Engineer: The target is a RelE/ParE family toxin from an alphaproteobacterial type II toxin-antitoxin system: MALPLVSSFSYYGESDAGAIKSDVKNTYDAGTSRLKARTLSRLKILAGLPRSQWHEGYFKKLSGACEGLWEIRFEADNVQQRPLGFHISDSEFVILYWAREKGDKFVPKKACEIALRRKAQVLNNGNLKHALWLALE

The starting binder is a nanobody, numbered sequentially along its chain: QVQLQESGGGLVQPGGSLRLSCAASGSTFSFPIMGWYRQAPGKQRELVAAINNIGGTKYADSVKGRFTISRDNAKNTVYLQMNSLKPEDTAVYYCTAFSLRTLERYWGQGTQVTVSS

Predicted complex (target, then binder):
């Protein structure tokens, strides 16, 4: 049985006084047109391919200390962008932490630890993920 | 060629209800996000409601509790149930859909909603 295509994207965020606080969302919103365009291009590929056809050039299933996470891979503004996330369902991917990579190491070094902690939090509390409303404003 | 066609607008008295529909045609792909914007004369177009393909919804503060967005994914159709309508809701309502396939946001031609005694 083939897995359904990812059709929805969400991001990690906490609520504070009715507002969403999210370093993931802030990174996207504050990004250049180039960062946003390349993010959308990768999400387009994710949504267009079965998970079995995801390739390491664009998406990588992580292992070891980062087991349980995927990384989305692209360059924008001379920075290797590495949003980290996981599939919360067959059709929904949650971006947990917006990491970067220098010299084959995540920046910050604890990126996977942070993302894995957020994964556990989201699985326990659906109020810690929020729909990414692409192209709405 | 994707086309969005709105229907269900009209004239209604304050406190009344209307149900808008918007059908997408000309594509074989679904839209991860569909929604409604509105524009009153002399004002900027504003988001009213949006829905994703897993039931997540978003509403403008001015319509929360009164409007409900829903969708039928099999028909590529989005609906807006508008209850407790106020004169301030008078506007042209536009359907919108976003496609990750084309990276484009599509717009309907709009349907007029007028709330007046």
């Amino acid at each position: 049985m083939a897995l359904p295509l990812v059709s929805s994207f969400s991001y990690y965020g906490e609520s504070d006084a009715g507002a969403i606080k999210s370093d993931v969302k802030n990174t996207y919103d504050a990004g250049t047109s180039r960062l946003k365009a390349r993010t959308l291009s990768r999400l387009k590929i994710l949504a267009g391919l079965p998970r079995s056809q995801w390739h390491e050039g664009y998406f990588k299933k992580l292992s070891g200390a980062c087991e349980g996470l995927w990384e989305i891979r692209f360059e924008a503004d001379n920075v290797q962008q590495r949003p980290l996330g996981f599939h919360i369902s067959d059709s929904e991917f949650v971006i947990l932490y917006w990491a970067r990579e220098k010299g084959d190491k995540f920046v910050p070094k604890k990126a996977c630890e942070i993302a894995l902690r957020r994964k556990a939090q989201v699985l326990n509390n659906g109020n810690l993920k929020h729909a990414l409303w692409l192209a709405l404003e | 060629q994707v086309q969005l066609q709105e229907s269900g607008g009209g004239l209604v008295q304050p406190g009344g209800s209307l149900r808008l529909s918007c059908a997408a045609s000309g594509s074989t792909f679904s839209f991860p996000i569909m929604g409604w914007y509105r524009q009153a004369p002399g004002k900027q177009r504003e988001l009213v409601a949006a829905i994703n393909n897993i039931g997540g919804t978003k509403y403008a503060d001015s319509v929360k509790g009164r409007f409900t967005i829903s969708r039928d994914n099999a028909k590529n159709t989005v609906y807006l149930q508008m209850n407790s309508l106020k004169p301030e809701d008078t506007a042209v309502y536009y359907c919108t859909a976003f496609s990750l396939r084309t990276l484009e946001r599509y717009w309907g031609q709009g349907t007029q909603v007028t709330v007046s005694s």

How does it sit?

Analyst: Every structure and outcome here comes from prediction, not laboratory measurement. The binder's I33, A50, N52 and K58 surround target W133, while its Y37 and R105 hydrogen-bond to the backbone of target L136 and A135. CDR2 also reaches target S7 and E92, and CDR3 lies against the helix carrying target L40, L43 and K44.

Engineer: In CDR3, L100 touches target F9, L43, K44 and L134. Is L100→W harmful or helpful?

Analyst: Harmful, the prediction suggests. No reliable pose emerges, perhaps because this binder cannot readily accommodate the larger ring.

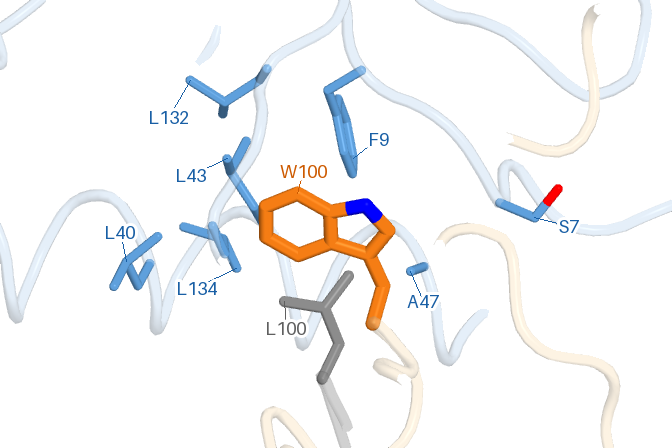
L100→W near target F9, L43 and L134, with the old side chain gray, the new one orange and target residues blue. Each close-up shows one of several predicted models, with close polar atoms joined by dashes; the description keeps to bonds found in a majority of the models.

Engineer: CDR1's I33 contacts target W133, L134 and L136, and CDR2's K58 lies against W133. True or false: I33→H + K58→N changes binding very little.

Analyst: False; predicted binding deteriorates sharply, leaving no trustworthy pose. Both substitutions reduce nonpolar surface around W133, so either could be responsible.

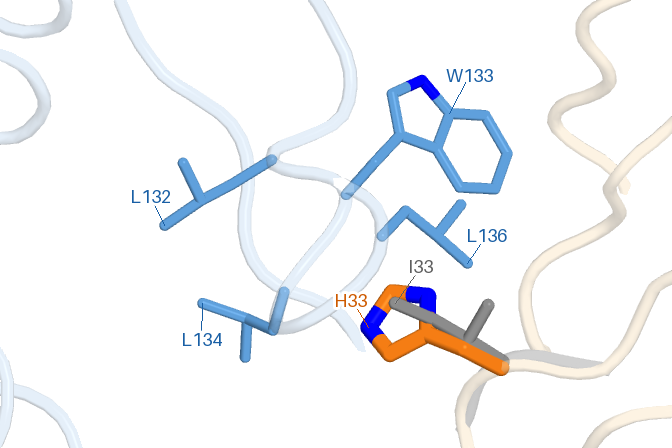
I33→H near target W133, L134 and L136, overlaid on the earlier pose.

Engineer: CDR3's F98 rests on target L134 and A135. What would you anticipate from F98→K?

Analyst: A steep predicted decline, with placement uncertain. Lysine probably brings a poorly compensated charge to a hydrophobic patch.

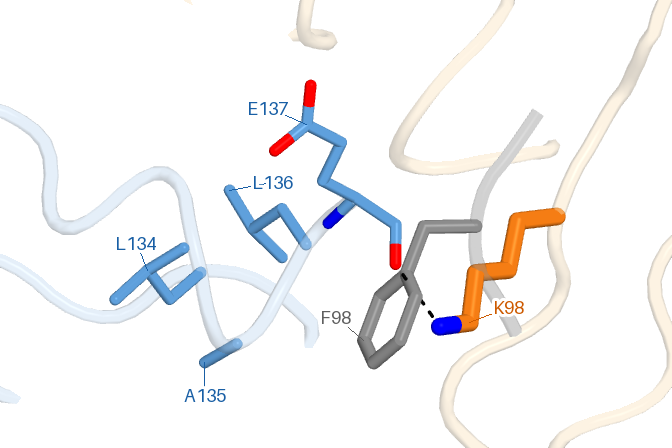
F98→K near target L134 and A135.

Engineer: L100 sits in its hydrophobic patch, and L103, also in CDR3, touches target L40 and K44. Does L100→E + L103→K hold on as well as before?

Analyst: No, it is predicted to hold far less well and has no dependable pose. Burying glutamate or putting lysine beside target K44 could each be costly.

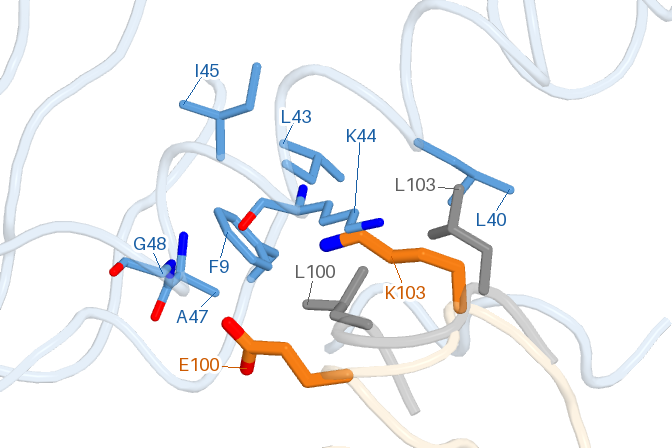
L100→E + L103→K near target F9, L40, L43 and K44, overlaid on the earlier pose.

Engineer: CDR2's N53 hydrogen-bonds to target S7's side chain and backbone. Is N53→H + L103→I, which also reshapes the contact with target L40 and K44, deleterious?

Analyst: Yes, severely so in the prediction, and the pose is unresolved. Histidine may disrupt those bonds, or isoleucine's earlier branching may fit the helix poorly.

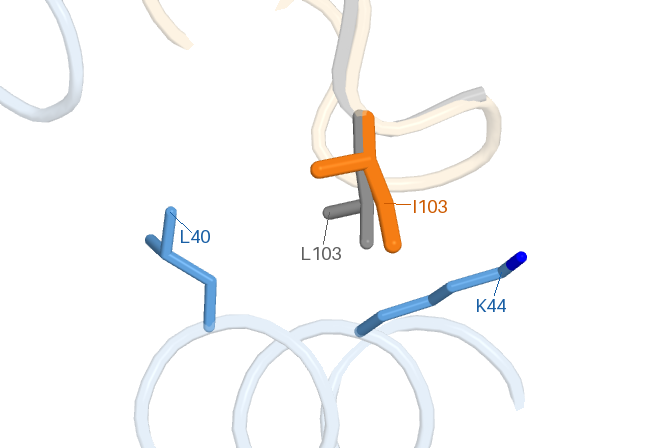
L103→I near target L40 and K44, overlaid on the earlier pose.

Engineer: CDR2's I54 touches target S8 and E92, while CDR3's R101 bonds through its backbone to target K44. Is I54→R + R101→K harmful or helpful?

Analyst: Very harmful, apparently, with no convincing pose predicted. Arginine could in principle pair with E92, but its length may be awkward here. The two effects cannot be separated.

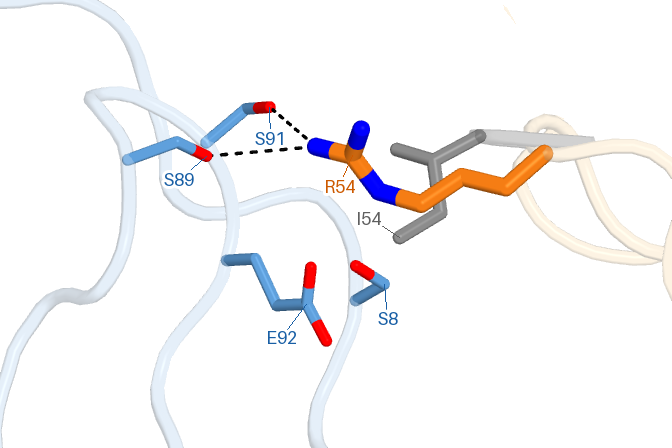
I54→R near target S8 and E92.

Engineer: True or false: I54→H alone, at that same contact with target S8 and E92, changes binding very little.

Analyst: False; modelled binding drops sharply and the placement is unreliable. Isoleucine's compact, nonpolar shape seems to matter, despite its polar neighbors.

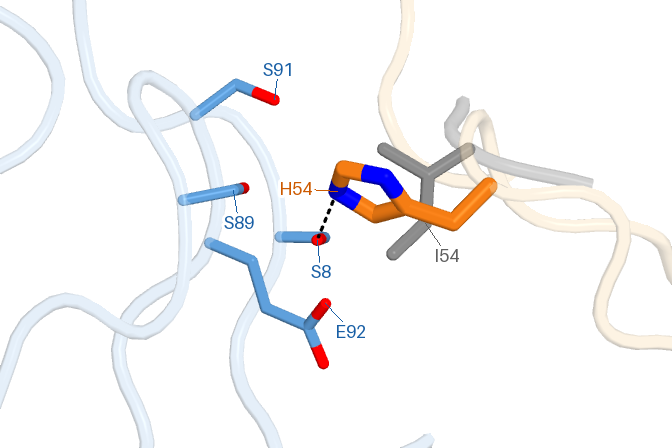
I54→H near target S8 and E92.

Engineer: What would you expect from L103→Y, where leucine meets target L40 and K44?

Analyst: A large predicted decline, without a credible pose. The site may need leucine's particular shape against the helix. The starting sequence remains the best design so far.

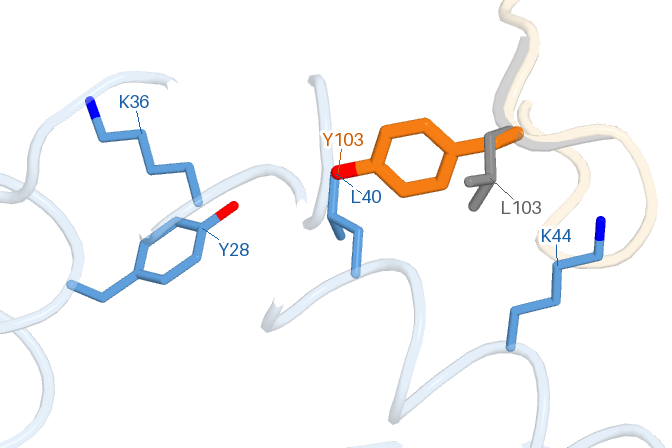
L103→Y near target L40 and K44, overlaid on the earlier pose.

Engineer: CDR1's P32 only grazes target S7, and L100 contacts target F9, L43, K44 and L134. Does P32→S + L100→W hold on as well?

Analyst: Yes, and the prediction is better still, so both carry forward. S32 hydrogen-bonds to target S7's backbone, and W100 meets target F9, L40, L43, L132 and L134. Binder R101 gains contact with target L5 and A47, although N53 loses its backbone bond and I33 and F98 leave target L134. Since tryptophan alone fared worse, serine plausibly lets the binder settle in a way that accommodates the ring.

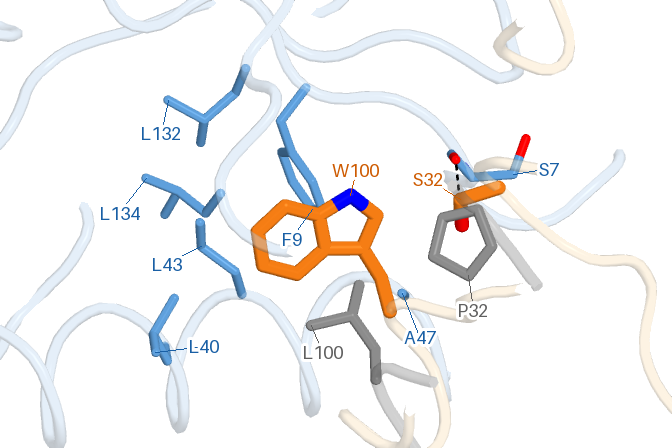
P32→S + L100→W near target S7, F9, L40, L43 and L132.

Engineer: CDR2's A50 touches target W133. Is A50→V deleterious?

Analyst: No, it is predicted to be neutral. Valine keeps W133 and also reaches target L136, so there seems to be room, but little to gain. Alanine stays.

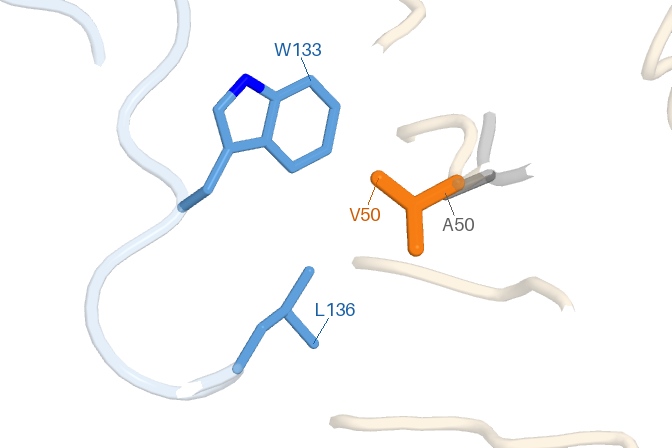
A50→V near target W133 and L136.

Engineer: W100 occupies the patch around target F9, and L103 still meets target L40 and K44. Is W100→L + L103→I harmful or helpful?

Analyst: Very harmful, by the prediction. L100 touches target S7, F9 and A47, giving up L40, L43, L132 and L134. I103 retains only target K44, and framework L47 loses target L136. Both substitutions leave target L40 less covered, which may contribute.

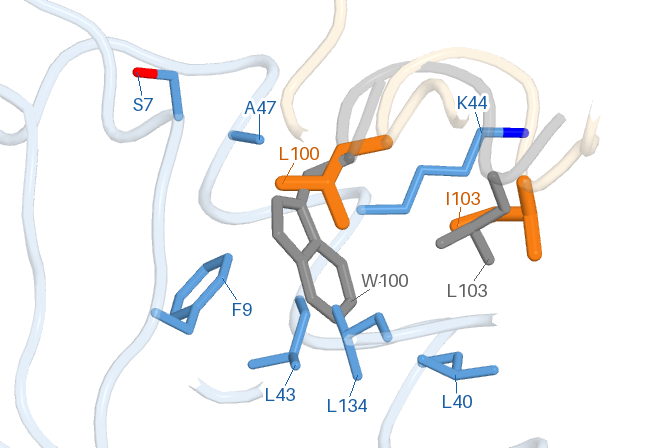
W100→L + L103→I near target F9, L40, L43 and K44.

Engineer: N53 still hydrogen-bonds to target S7. True or false: compared with the best design so far, N53→T changes binding very little.

Analyst: False; predicted binding improves, and T53 is kept. It makes the same contacts with S7, so they do not explain the gain. A shorter, branched side chain may present its hydrogen-bonding group more steadily.

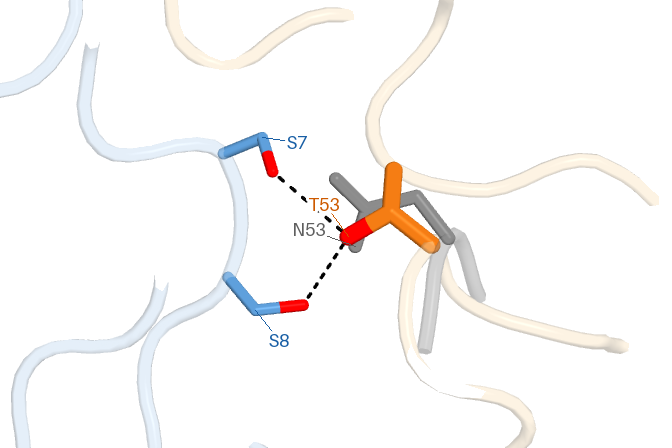
N53→T near target S7 and S8.

Engineer: W100 now contacts target F9, L40, L43 and L132, while CDR3's T102 just brushes target K44. What would you anticipate from W100→L + T102→V?

Analyst: A large computed decline, with no firm pose. Losing the ring is a plausible cause, though valine's part is untested on its own.

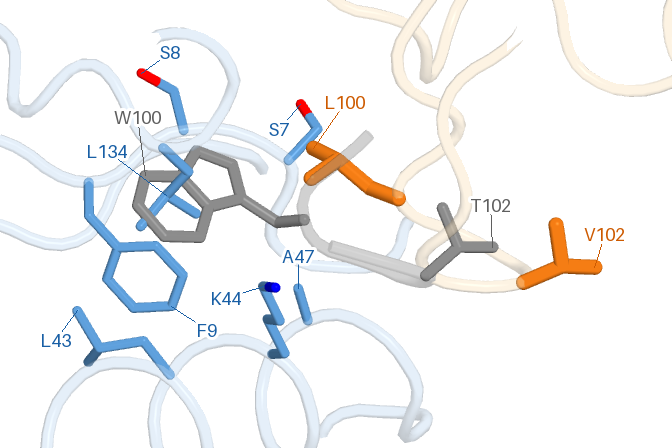
W100→L + T102→V near target F9, L43 and K44.

Engineer: Does T53→N + W100→L, reverting the contacts at target S7 and the F9 patch, hold on as well?

Analyst: No, it is predicted to hold far less well, and its placement is uncertain. Only S32 now differs from the start, so serine apparently cannot sustain the gains alone.

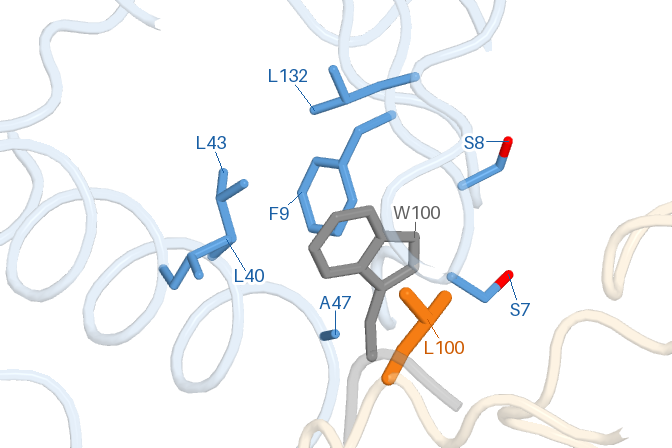
W100→L near target F9, L40, L43 and L132.

Engineer: CDR2's G56 scarcely reaches target W133, and CDR3's S99 has no consistent target contact. Is G56→D + S99→A deleterious?

Analyst: No, it is predicted to be advantageous, and both are kept. D56 rests against target A131 and W133, despite a nearby like charge on target E92. A99 still makes no consistent contact. Added packing could explain the gain, but so could alanine's influence on the loop.

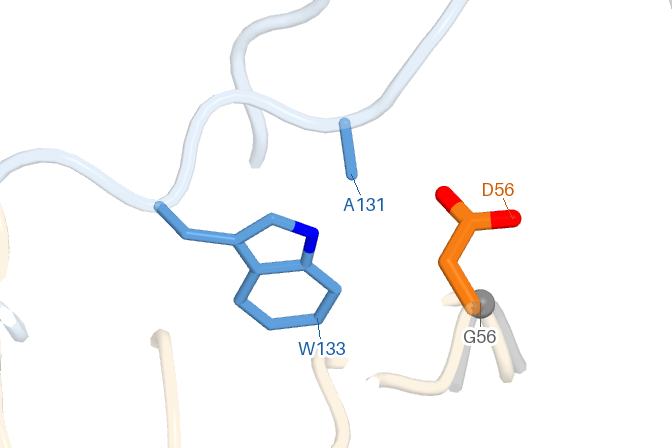
G56→D near target A131 and W133.

Engineer: CDR2's N52 lies against target W133. Is N52→T harmful or helpful?

Analyst: Neither, according to the prediction. Threonine keeps that contact, while binder T53 loses a hydrogen bond it has been making to target S8. Either small polar side chain seems adequate, and N52 stays.

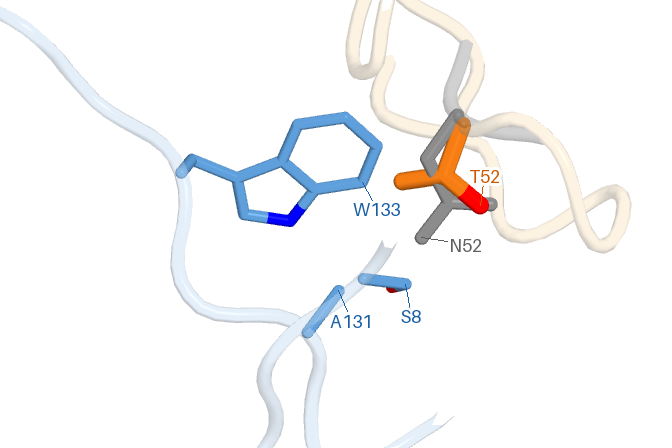
N52→T near target S8, A131 and W133.

Engineer: With N52 on target W133 and W100 in the F9 patch, true or false: N52→F + W100→T changes binding very little.

Analyst: False; predicted binding deteriorates greatly, with no reliable pose. Threonine probably underfills the patch, and phenylalanine may crowd W133, but neither is isolated.

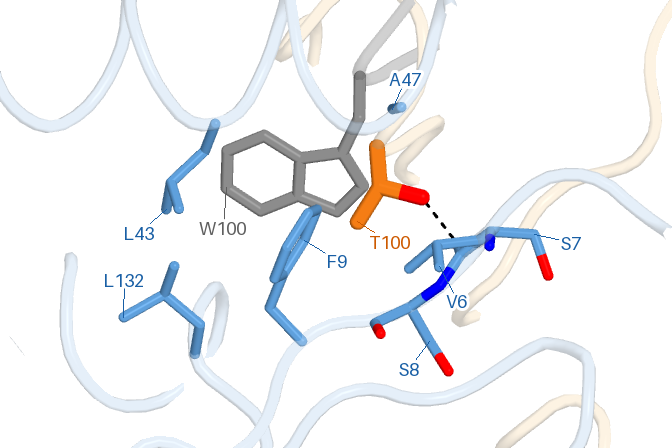
W100→T near target F9, L43 and L132.

Engineer: Which design comes out best overall?

Analyst: The mutant carrying P32→S + N53→T + G56→D + S99→A + L100→W, with a confidently modelled interface and much better predicted binding than the start: QVQLQESGGGLVQPGGSLRLSCAASGSTFSFSIMGWYRQAPGKQRELVAAINTIGDTKYADSVKGRFTISRDNAKNTVYLQMNSLKPEDTAVYYCTAFAWRTLERYWGQGTQVTVSS

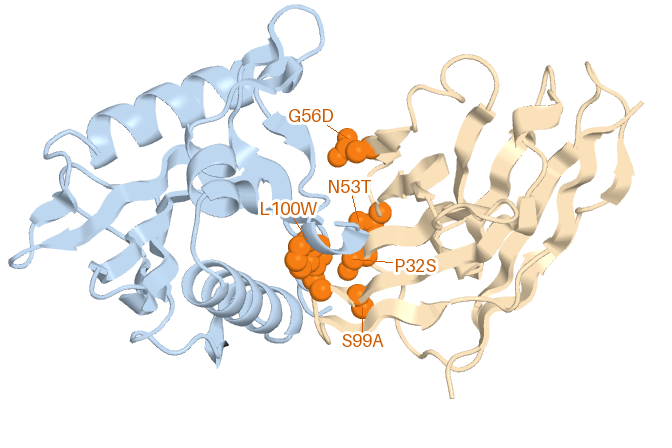
The final complex, with the target pale blue, the binder pale orange and side chains that differ from the start as orange spheres.

Engineer: So what does this target want from a binder?

Analyst: The predictions favor hydrophobic cover in two places. Target F9, L40, L43 and L132 take the binder's W100, provided S32 accompanies it, with binder L103 alongside on target L40 and K44. Target W133 through L136 takes the binder's nonpolar I33 and F98, small residues at 50 and 52, and packing from K58 and D56, the last introduced only together with A99. Binder Y37 and R105 add backbone hydrogen bonds.

Around target S7, S8 and E92, the predictions favor threonine at binder position 53 for hydrogen bonding and isoleucine at 54 for packing. They argue against lysine at 98, histidine at 54 and tyrosine at 103, and, from paired substitutions only, against shrinking W100 or putting charges at 100 and 103. Above all, they favor judging substitutions in context, since the same tryptophan is a predicted liability with P32 and part of an improvement with S32.